# Substitutions in an antibody Fv against a DUF86 domain-containing protein

Target, a DUF86 domain-containing protein from Streptosporangiaceae: MTPKSSTRRDELYLSDIVRSARSIATFLKGVEEDQWLRDEQLQSAVQWKIMNIGEAANGLSEAARARRPEIPWREIRGLRNILAHAYFSVDLGAVWRTSRIDVPVMERQALDLLWLINPEVAKQLETDGGSAGG

Starting Fv, with heavy and light chains each numbered sequentially: VH: EVKLLESGPGLVAPSESLSITCTISGFSSLINSESWIRQPPGKGLEWLGVIWSSGSINFNSLFKSRLSITRDNSKSQVFLEMDSLQTDDTAMYYCAKSESLYFIDYWGQGTSVTVSS VL: EIVMTQSPKFMSTSIGDRVNITCKATQNINNVLTWYQQKPGQSPQALIFLASKRDTGVPARFTGSGSGTDFTLTINNVKSEDLADYFCLQLGSLPYTFGSGTKLEIK

The predicted pose of the binder on its target:
Amino acid sequence: MTPKSSTRRDELYLSDIVRSARSIATFLKGVEEDQWLRDEQLQSAVQWKIMNIGEAANGLSEAARARRPEIPWREIRGLRNILAHAYFSVDLGAVWRTSRIDVPVMERQALDLLWLINPEVAKQLETDGGSAGG
Amino acid sequence: EVKLLESGPGLVAPSESLSITCTISGFSSLINSESWIRQPPGKGLEWLGVIWSSGSINFNSLFKSRLSITRDNSKSQVFLEMDSLQTDDTAMYYCAKSESLYFIDYWGQGTSVTVSS
Amino acid sequence: EIVMTQSPKFMSTSIGDRVNITCKATQNINNVLTWYQQKPGQSPQALIFLASKRDTGVPARFTGSGSGTDFTLTINNVKSEDLADYFCLQLGSLPYTFGSGTKLEIK
Repeated sequence: MTPKSSTRRDELYLSDIVRSARSIATFLKGVEEDQWLRDEQLQSAVQWKIMNIGEAANGLSEAARARRPEIPWREIRGLRNILAHAYFSVDLGAVWRTSRIDVPVMERQALDLLWLINPEVAKQLETDGGSAGG
Repeated sequence: EVKLLESGPGLVAPSESLSITCTISGFSSLINSESWIRQPPGKGLEWLGVIWSSGSINFNSLFKSRLSITRDNSKSQVFLEMDSLQTDDTAMYYCAKSESLYFIDYWGQGTSVTVSS
Repeated sequence: EIVMTQSPKFMSTSIGDRVNITCKATQNINNVLTWYQQKPGQSPQALIFLASKRDTGVPARFTGSGSGTDFTLTINNVKSEDLADYFCLQLGSLPYTFGSGTKLEIK
């Protein structure tokens, strides 16, 4: 493993977390929990994005995660496995809480770590925050 | 509805060990964690540690050498053990539950522990 | 460890008043802060999470604001049932740390 190659992949995974989190925020804009519980298409879209956050966190190097050890990386990485095995009915209330409470924090944590690793990429991602990144 | 109930020894002699059981009813299947928190008489709250649904544990470094947190999923119980108690370990001890990463949703009623000879 | 400095320690107020309670963190915790109410003889109950979001069933007269390091809980139109201790908890960084608390008394 080379430091440069590993750093580039970490930047991509952190960017994926930020973008997936922003997608969830967009999907849920103006949505109340009772609407959420009735909208199966929205539920599927949000769950897919949460699983993508978990998958991206699983792709991060140990070196990257070690720079912010206070972040509960194991639990964030576990999202992929939990949702991938949600063949049985998933707790939609729990998905809602994760989407409204945890995902916005994960976005900021990923972006803050990206600032440590590559400030130019982080800066571009902050300025792209909804209109240009598309 | 999630409910938590702490059960502890009440009175413990100095230098002995504390063991408290938290029994939890109601369960979520996504992200879960259980924290231990204490409040000494007339003082503020102190977070002691957390056990995550993954089995990972994080401790407050001030207490880390004296603490053990374990869980028995089959009984829906979480356990706090603390060694080498001193009188300043006298406190109300709470277990608390999170159904997310960044918010503690539910608190037990607490169990009082007095460390005295 | 992030230290949460909470003020005031004690406040005596009248029904109908507006009360502000502040917490200041020694480091940036983004918005990952919860306000709790602990009525006499009871365990803590959440009021506000993520700095500004009311928990289910919390009256609209409780509002939270701030981000980064400076946070405020505002109680508008104080009622007699608001007699309690109030404290913040930061969950942005382990170990989680509490503010020292504010005792609110009603005249």

All structures and binding effects described here are computed predictions, not experimental measurements.

## Round 1: heavy Ile31 to Val and Phe103 to Trp

Owing to these two substitutions, the modelled complex weakens sharply. In the starting design, heavy Ile31 in CDR-H1 rests against target Leu79, and heavy Phe103 in CDR-H3 against target Ile101. The variant cannot be placed reliably. Valine may be too short or tryptophan too bulky, but their effects are inseparable. The starting design remains the current lead.

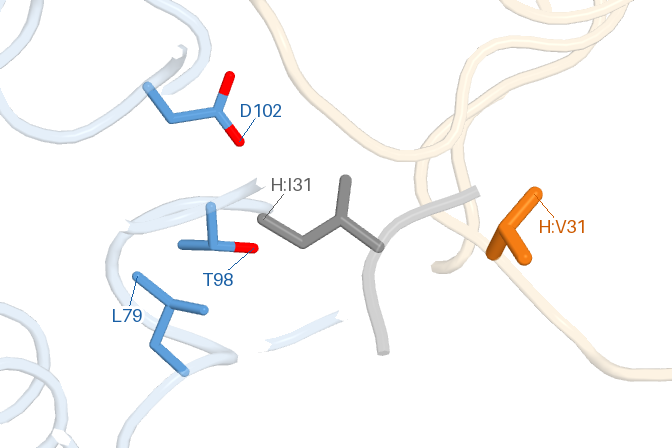
Heavy Ile31 to Val overlaid on the earlier pose, with the old side chain gray, the new one orange, and target Leu79, Thr98 and Asp102 blue. Here and below, any dashes link polar atoms that lie close in one sampled model; only those that persist from model to model count as bonds in the text.

## Round 2: heavy Ser100 to Ala and Tyr102 to Val, light Leu94 to Pro

This trio reads as a large loss for predicted binding and is discarded. In the current lead's CDR-H3, heavy Ser100 touches target Ile101, while heavy Tyr102 lies against target Pro72 and Val105 and hydrogen-bonds to target Gln109 and, through its backbone, Asp102. Light Leu94 only grazes target Glu70. With no dependable pose for the variant, the cause is unresolved.

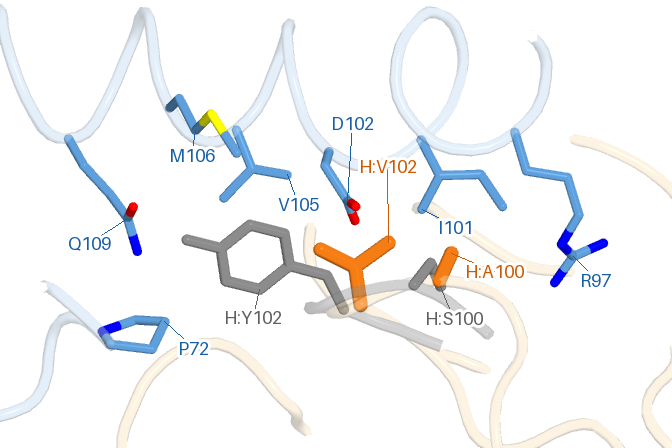
Heavy Tyr102 to Val and Ser100 to Ala overlaid on the earlier pose, near target Ile101, Asp102 and Gln109.

## Round 3: light Phe49 to Tyr and Leu50 to Gly

The interface after this pair is predicted to be far less stable, so the current lead stands. Light Phe49 in the framework and Leu50 in CDR-L2 both cover target Ile101. The variant's placement is uncertain, but adding a hydroxyl and deleting a nonpolar side chain plausibly spoils that hydrophobic cover.

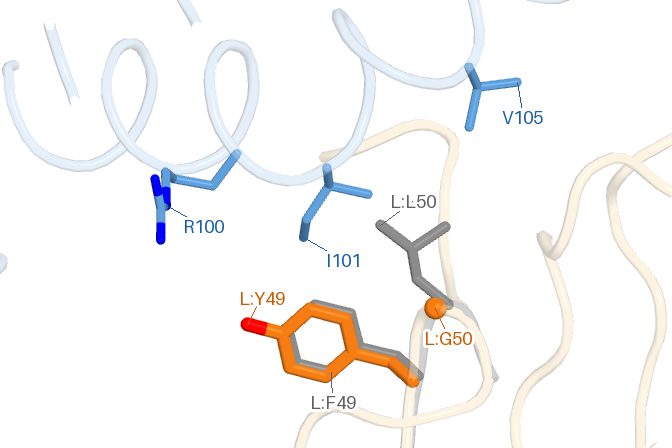
Light Phe49 to Tyr and Leu50 to Gly overlaid on the earlier pose, near target Arg100, Ile101 and Val105.

## Round 4: light Gly92 to Asn and Ser93 to Gly

In short, the prediction for this CDR-L3 pair is better binding, and both substitutions are carried forward. Light Gly92 scarcely reaches the target, whereas asparagine hydrogen-bonds to target Gln109 through both side chain and backbone. Light Gly93 gives up serine's packing against target Glu70, but neighbouring light Leu94 gains a backbone-to-backbone hydrogen bond there. Heavy Leu101 also reaches target Ile76. The added hydrogen bonds probably contribute, although neither substitution is tested alone.

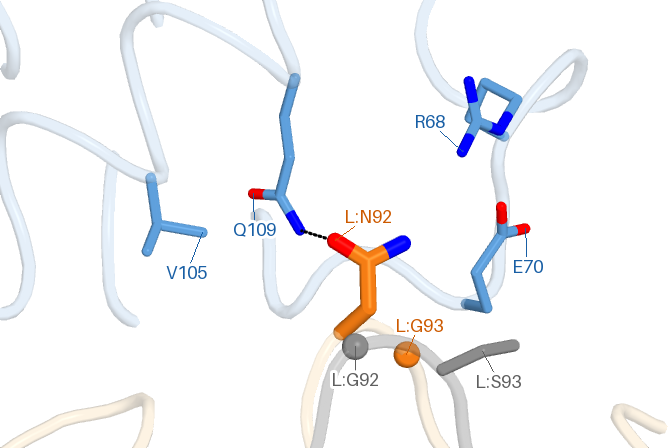
Light Gly92 to Asn and Ser93 to Gly, with target Glu70 and Gln109.

## Round 5: heavy Ser54 to Asp and Phe103 to Ile, light Gly93 to Asp

These three substitutions modify the binder, and its predicted affinity falls steeply. In CDR-H2, heavy Asp54 trades serine's hydrogen bond to target Glu75 for a salt bridge with target Arg74. Heavy position 103 loses its faint contact with target Ile101, and light Asp93 sits beside the similarly charged target Glu70. Light Asn30 also loses target Arg108 and Asp112. Repulsion and lost contacts may outweigh the salt bridge, and nothing is kept.

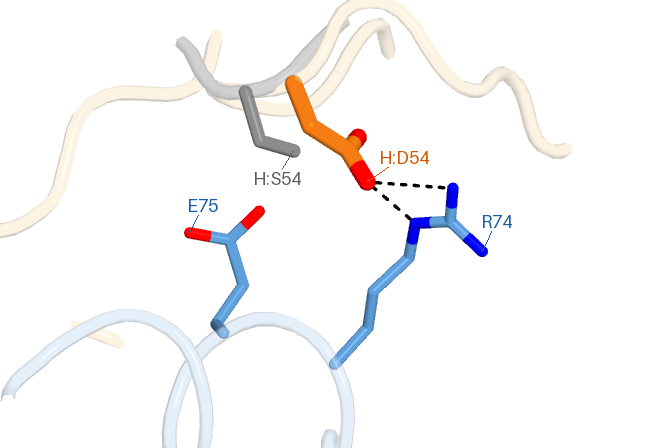
Heavy Ser54 to Asp, with target Arg74 and Glu75.

## Round 6: heavy Ile57 to Lys and Glu99 to Gln, light Lys53 to Arg

Owing to this set, the modelled complex strengthens, and the variant becomes the current lead. Heavy Gln99 packs against target Arg97 and forms a backbone hydrogen bond to it, where glutamate hardly made contact. Light Arg53 turns lysine's marginal contact with target Arg100 into a hydrogen bond to that residue's backbone, despite their like charges. Heavy position 57 has no consistent contact before or after, so the two new bonds offer the likelier explanation.

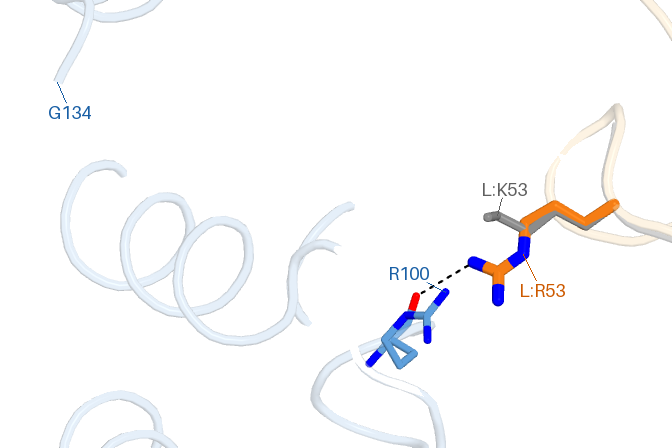
Light Lys53 to Arg, with target Arg100.

## Round 7: heavy Gln99 to Glu, light Asn30 to Arg and Gly93 to Ser

This combination amounts to a major loss for computed binding and is dropped. Two substitutions restore starting residues. The third replaces light Asn30 in CDR-L1, which leans on target Arg108 and hydrogen-bonds to target Asp112. Arginine might crowd or repel target Arg108, but no trustworthy pose is available to show it.

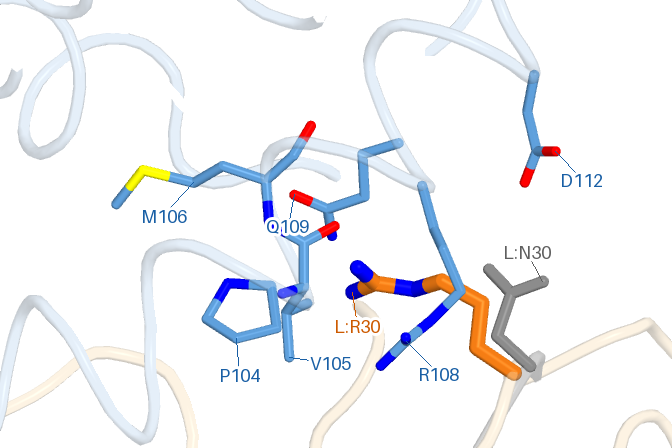
Light Asn30 to Arg overlaid on the earlier pose, near target Arg108 and Asp112.

## Round 8: heavy Ser56 to Pro, light Arg53 to Thr

The interface after these substitutions is expected to be much less stable, and neither is retained. Heavy Ser56 contacts target Arg74 and hydrogen-bonds to target Glu75, while light Arg53 bonds to the backbone of target Arg100. The variant's pose is unsettled, but proline cannot donate a hydrogen bond and threonine lacks arginine's reach, so both links may be lost.

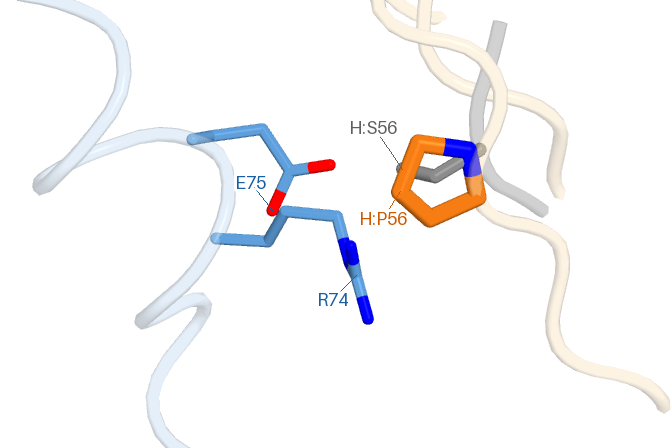
Heavy Ser56 to Pro, with target Arg74 and Glu75.

## Round 9: heavy Ser53 to Asn and Asp105 to Asn

In brief, this pair gives better predicted binding and joins the current lead. Heavy Asn53 brushes target Glu75 and Ile82, where serine had no regular contact. Heavy position 105 stays off the interface, and heavy Ser56 loses its hydrogen bond to target Glu75. These contacts do not explain the gain.

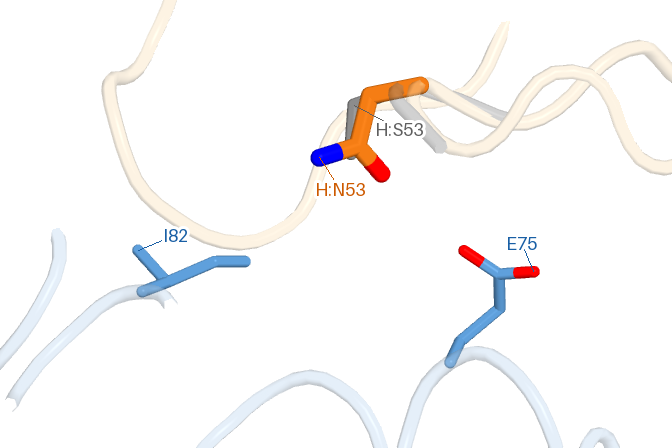
Heavy Ser53 to Asn, with target Glu75 and Ile82.

## Round 10: heavy Tyr102 to Asp, light Arg53 to Tyr

With the binder altered at these two sites, its computed affinity drops greatly, and the current lead is unchanged. No reliable pose emerges. Aspartate would replace heavy Tyr102's aromatic packing with a negative charge near target Asp102, and light Tyr53 may not reproduce arginine's bond to the target Arg100 backbone. Either could be responsible.

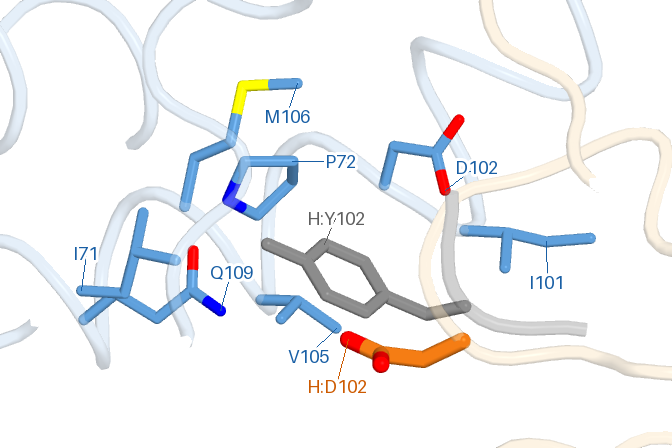
Heavy Tyr102 to Asp, with target Asp102, Val105 and Gln109.

## Round 11: heavy Trp52 to Phe, light Asn30 to Glu

Owing to this pair, the predicted complex weakens markedly, and the variant is set aside. Heavy Trp52 spans target Pro72 and Glu75, but the smaller phenylalanine keeps only the latter. Light Glu30 gains a salt bridge with target Arg108, yet puts a negative charge beside target Asp112, asparagine's former hydrogen-bond partner. Heavy Leu30 also loses target Leu79. A neutral amide may better suit the mixed charges facing light position 30.

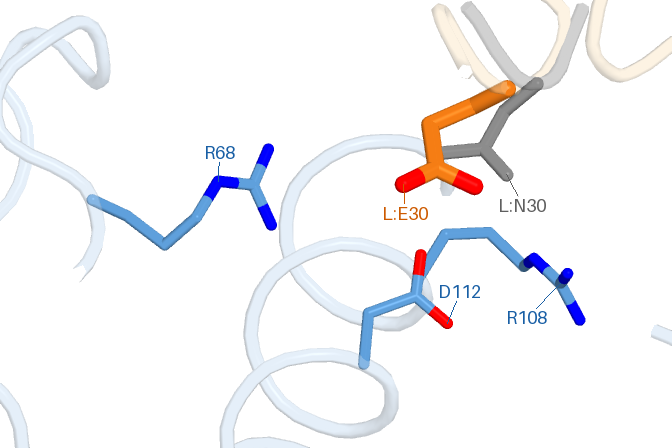
Light Asn30 to Glu, with target Arg108 and Asp112.

## Round 12: heavy Ser28 to Gly and Tyr102 to Arg, light Leu94 to Phe

Taken together, these substitutions are a large loss for modelled binding and are not kept. Heavy Arg102 only skims the target, giving up tyrosine's bonds to target Asp102 and Gln109. Light Phe94 rests on target Glu70 without the earlier backbone bond, and heavy-chain contacts with target Glu75, Ile82 and Ile101 thin out. New hydrogen bonds from heavy Gly28, Ser29 and Leu30 to target Arg97, Asp102 and Thr98, respectively, apparently fail to compensate.

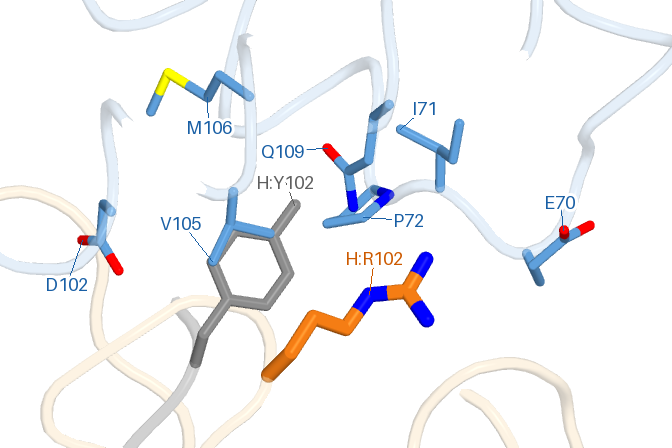
Heavy Tyr102 to Arg, with target Pro72, Asp102 and Gln109.

## Round 13: heavy Ser54 to Gly and Tyr102 to Ala

The interface after this pair is predicted to be more stable, and both substitutions are adopted. Heavy Ser54's hydrogen bond to target Glu75 gives way to backbone bonds from glycine to target Arg74 and Glu75. The backbones of heavy Gly55 and Ser56 also engage that glutamate, suggesting that glycine's flexibility lets the loop settle around it. Heavy Ala102 loses tyrosine's hydrogen bonds and most of its packing. Those contacts are therefore dispensable here, although alanine may be tolerated rather than helpful.

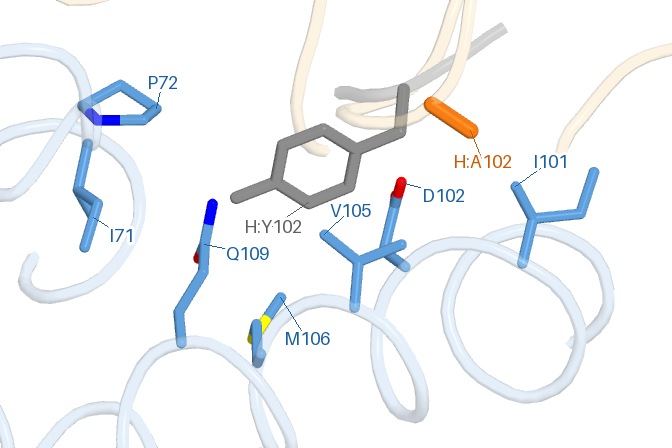
Heavy Tyr102 to Ala, with target Ile101, Asp102 and Val105.

## Round 14: heavy Trp52 to Asn and Ser56 to Tyr

Put briefly, much worse binding is expected from this pair, and the current lead stands. Heavy Asn52 hardly meets target Pro72 and Glu75, which tryptophan covered. Heavy Tyr56 forfeits both of serine's bonds to target Glu75 and merely grazes target Pro69. Heavy Asn53 gains a backbone bond to that glutamate, but heavy Gly55 loses one, and heavy Ile31 shifts from target Ile76 and Leu79 to Asp102. The fit of CDR-H2 appears disrupted.

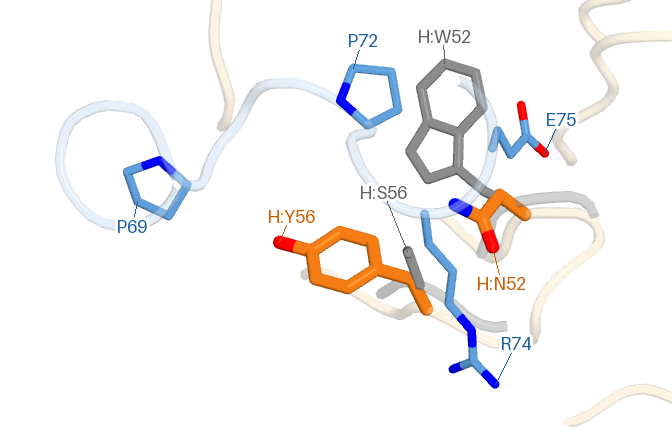
Heavy Ser56 to Tyr and Trp52 to Asn, with target Pro69, Pro72 and Glu75.

## The final design and what the target favors

The best design comes from round 13, accumulates the substitutions of rounds 4, 6, 9 and 13, and is predicted to bind far better than the start, with a confidently modelled interface.

Final sequence: VH: EVKLLESGPGLVAPSESLSITCTISGFSSLINSESWIRQPPGKGLEWLGVIWNGGSKNFNSLFKSRLSITRDNSKSQVFLEMDSLQTDDTAMYYCAKSQSLAFINYWGQGTSVTVSS VL: EIVMTQSPKFMSTSIGDRVNITCKATQNINNVLTWYQQKPGQSPQALIFLASRRDTGVPARFTGSGSGTDFTLTINNVKSEDLADYFCLQLNGLPYTFGSGTKLEIK

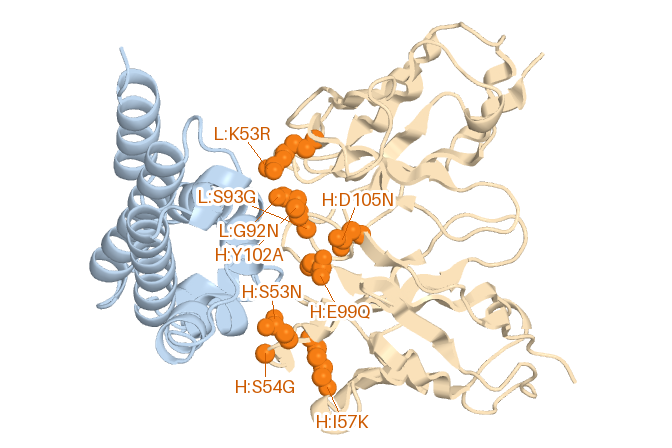
The final complex, with the target pale blue, the binder pale orange and side chains differing from the start as orange spheres.

The predictions favor nonpolar side chains against the target's helices. Heavy Leu30 and Ile31 cover the region around target Leu79, heavy Leu101 meets target Pro72, Val105 and Met106, and light Phe49 and Leu50 cover target Ile101 and Val105. Around target Glu75, they favor a broad aromatic ring at heavy 52 and small residues at heavy 54 to 56 that leave the backbone free to hydrogen-bond. Light Asn30 and Arg53 supply further bonds to target Asp112 and Arg100, and neutral amides at light 92 and heavy 99 accompany predicted gains.

The predictions disfavor acidic residues beside target Glu70, Asp102 or Asp112, smaller side chains at heavy 31, heavy 52 or light 50, and proline or tyrosine at heavy 56. Heavy 102 accommodates tyrosine or alanine, whereas valine, aspartate and arginine appear only in much poorer variants. Because every round combines substitutions, these preferences for individual positions remain inferences.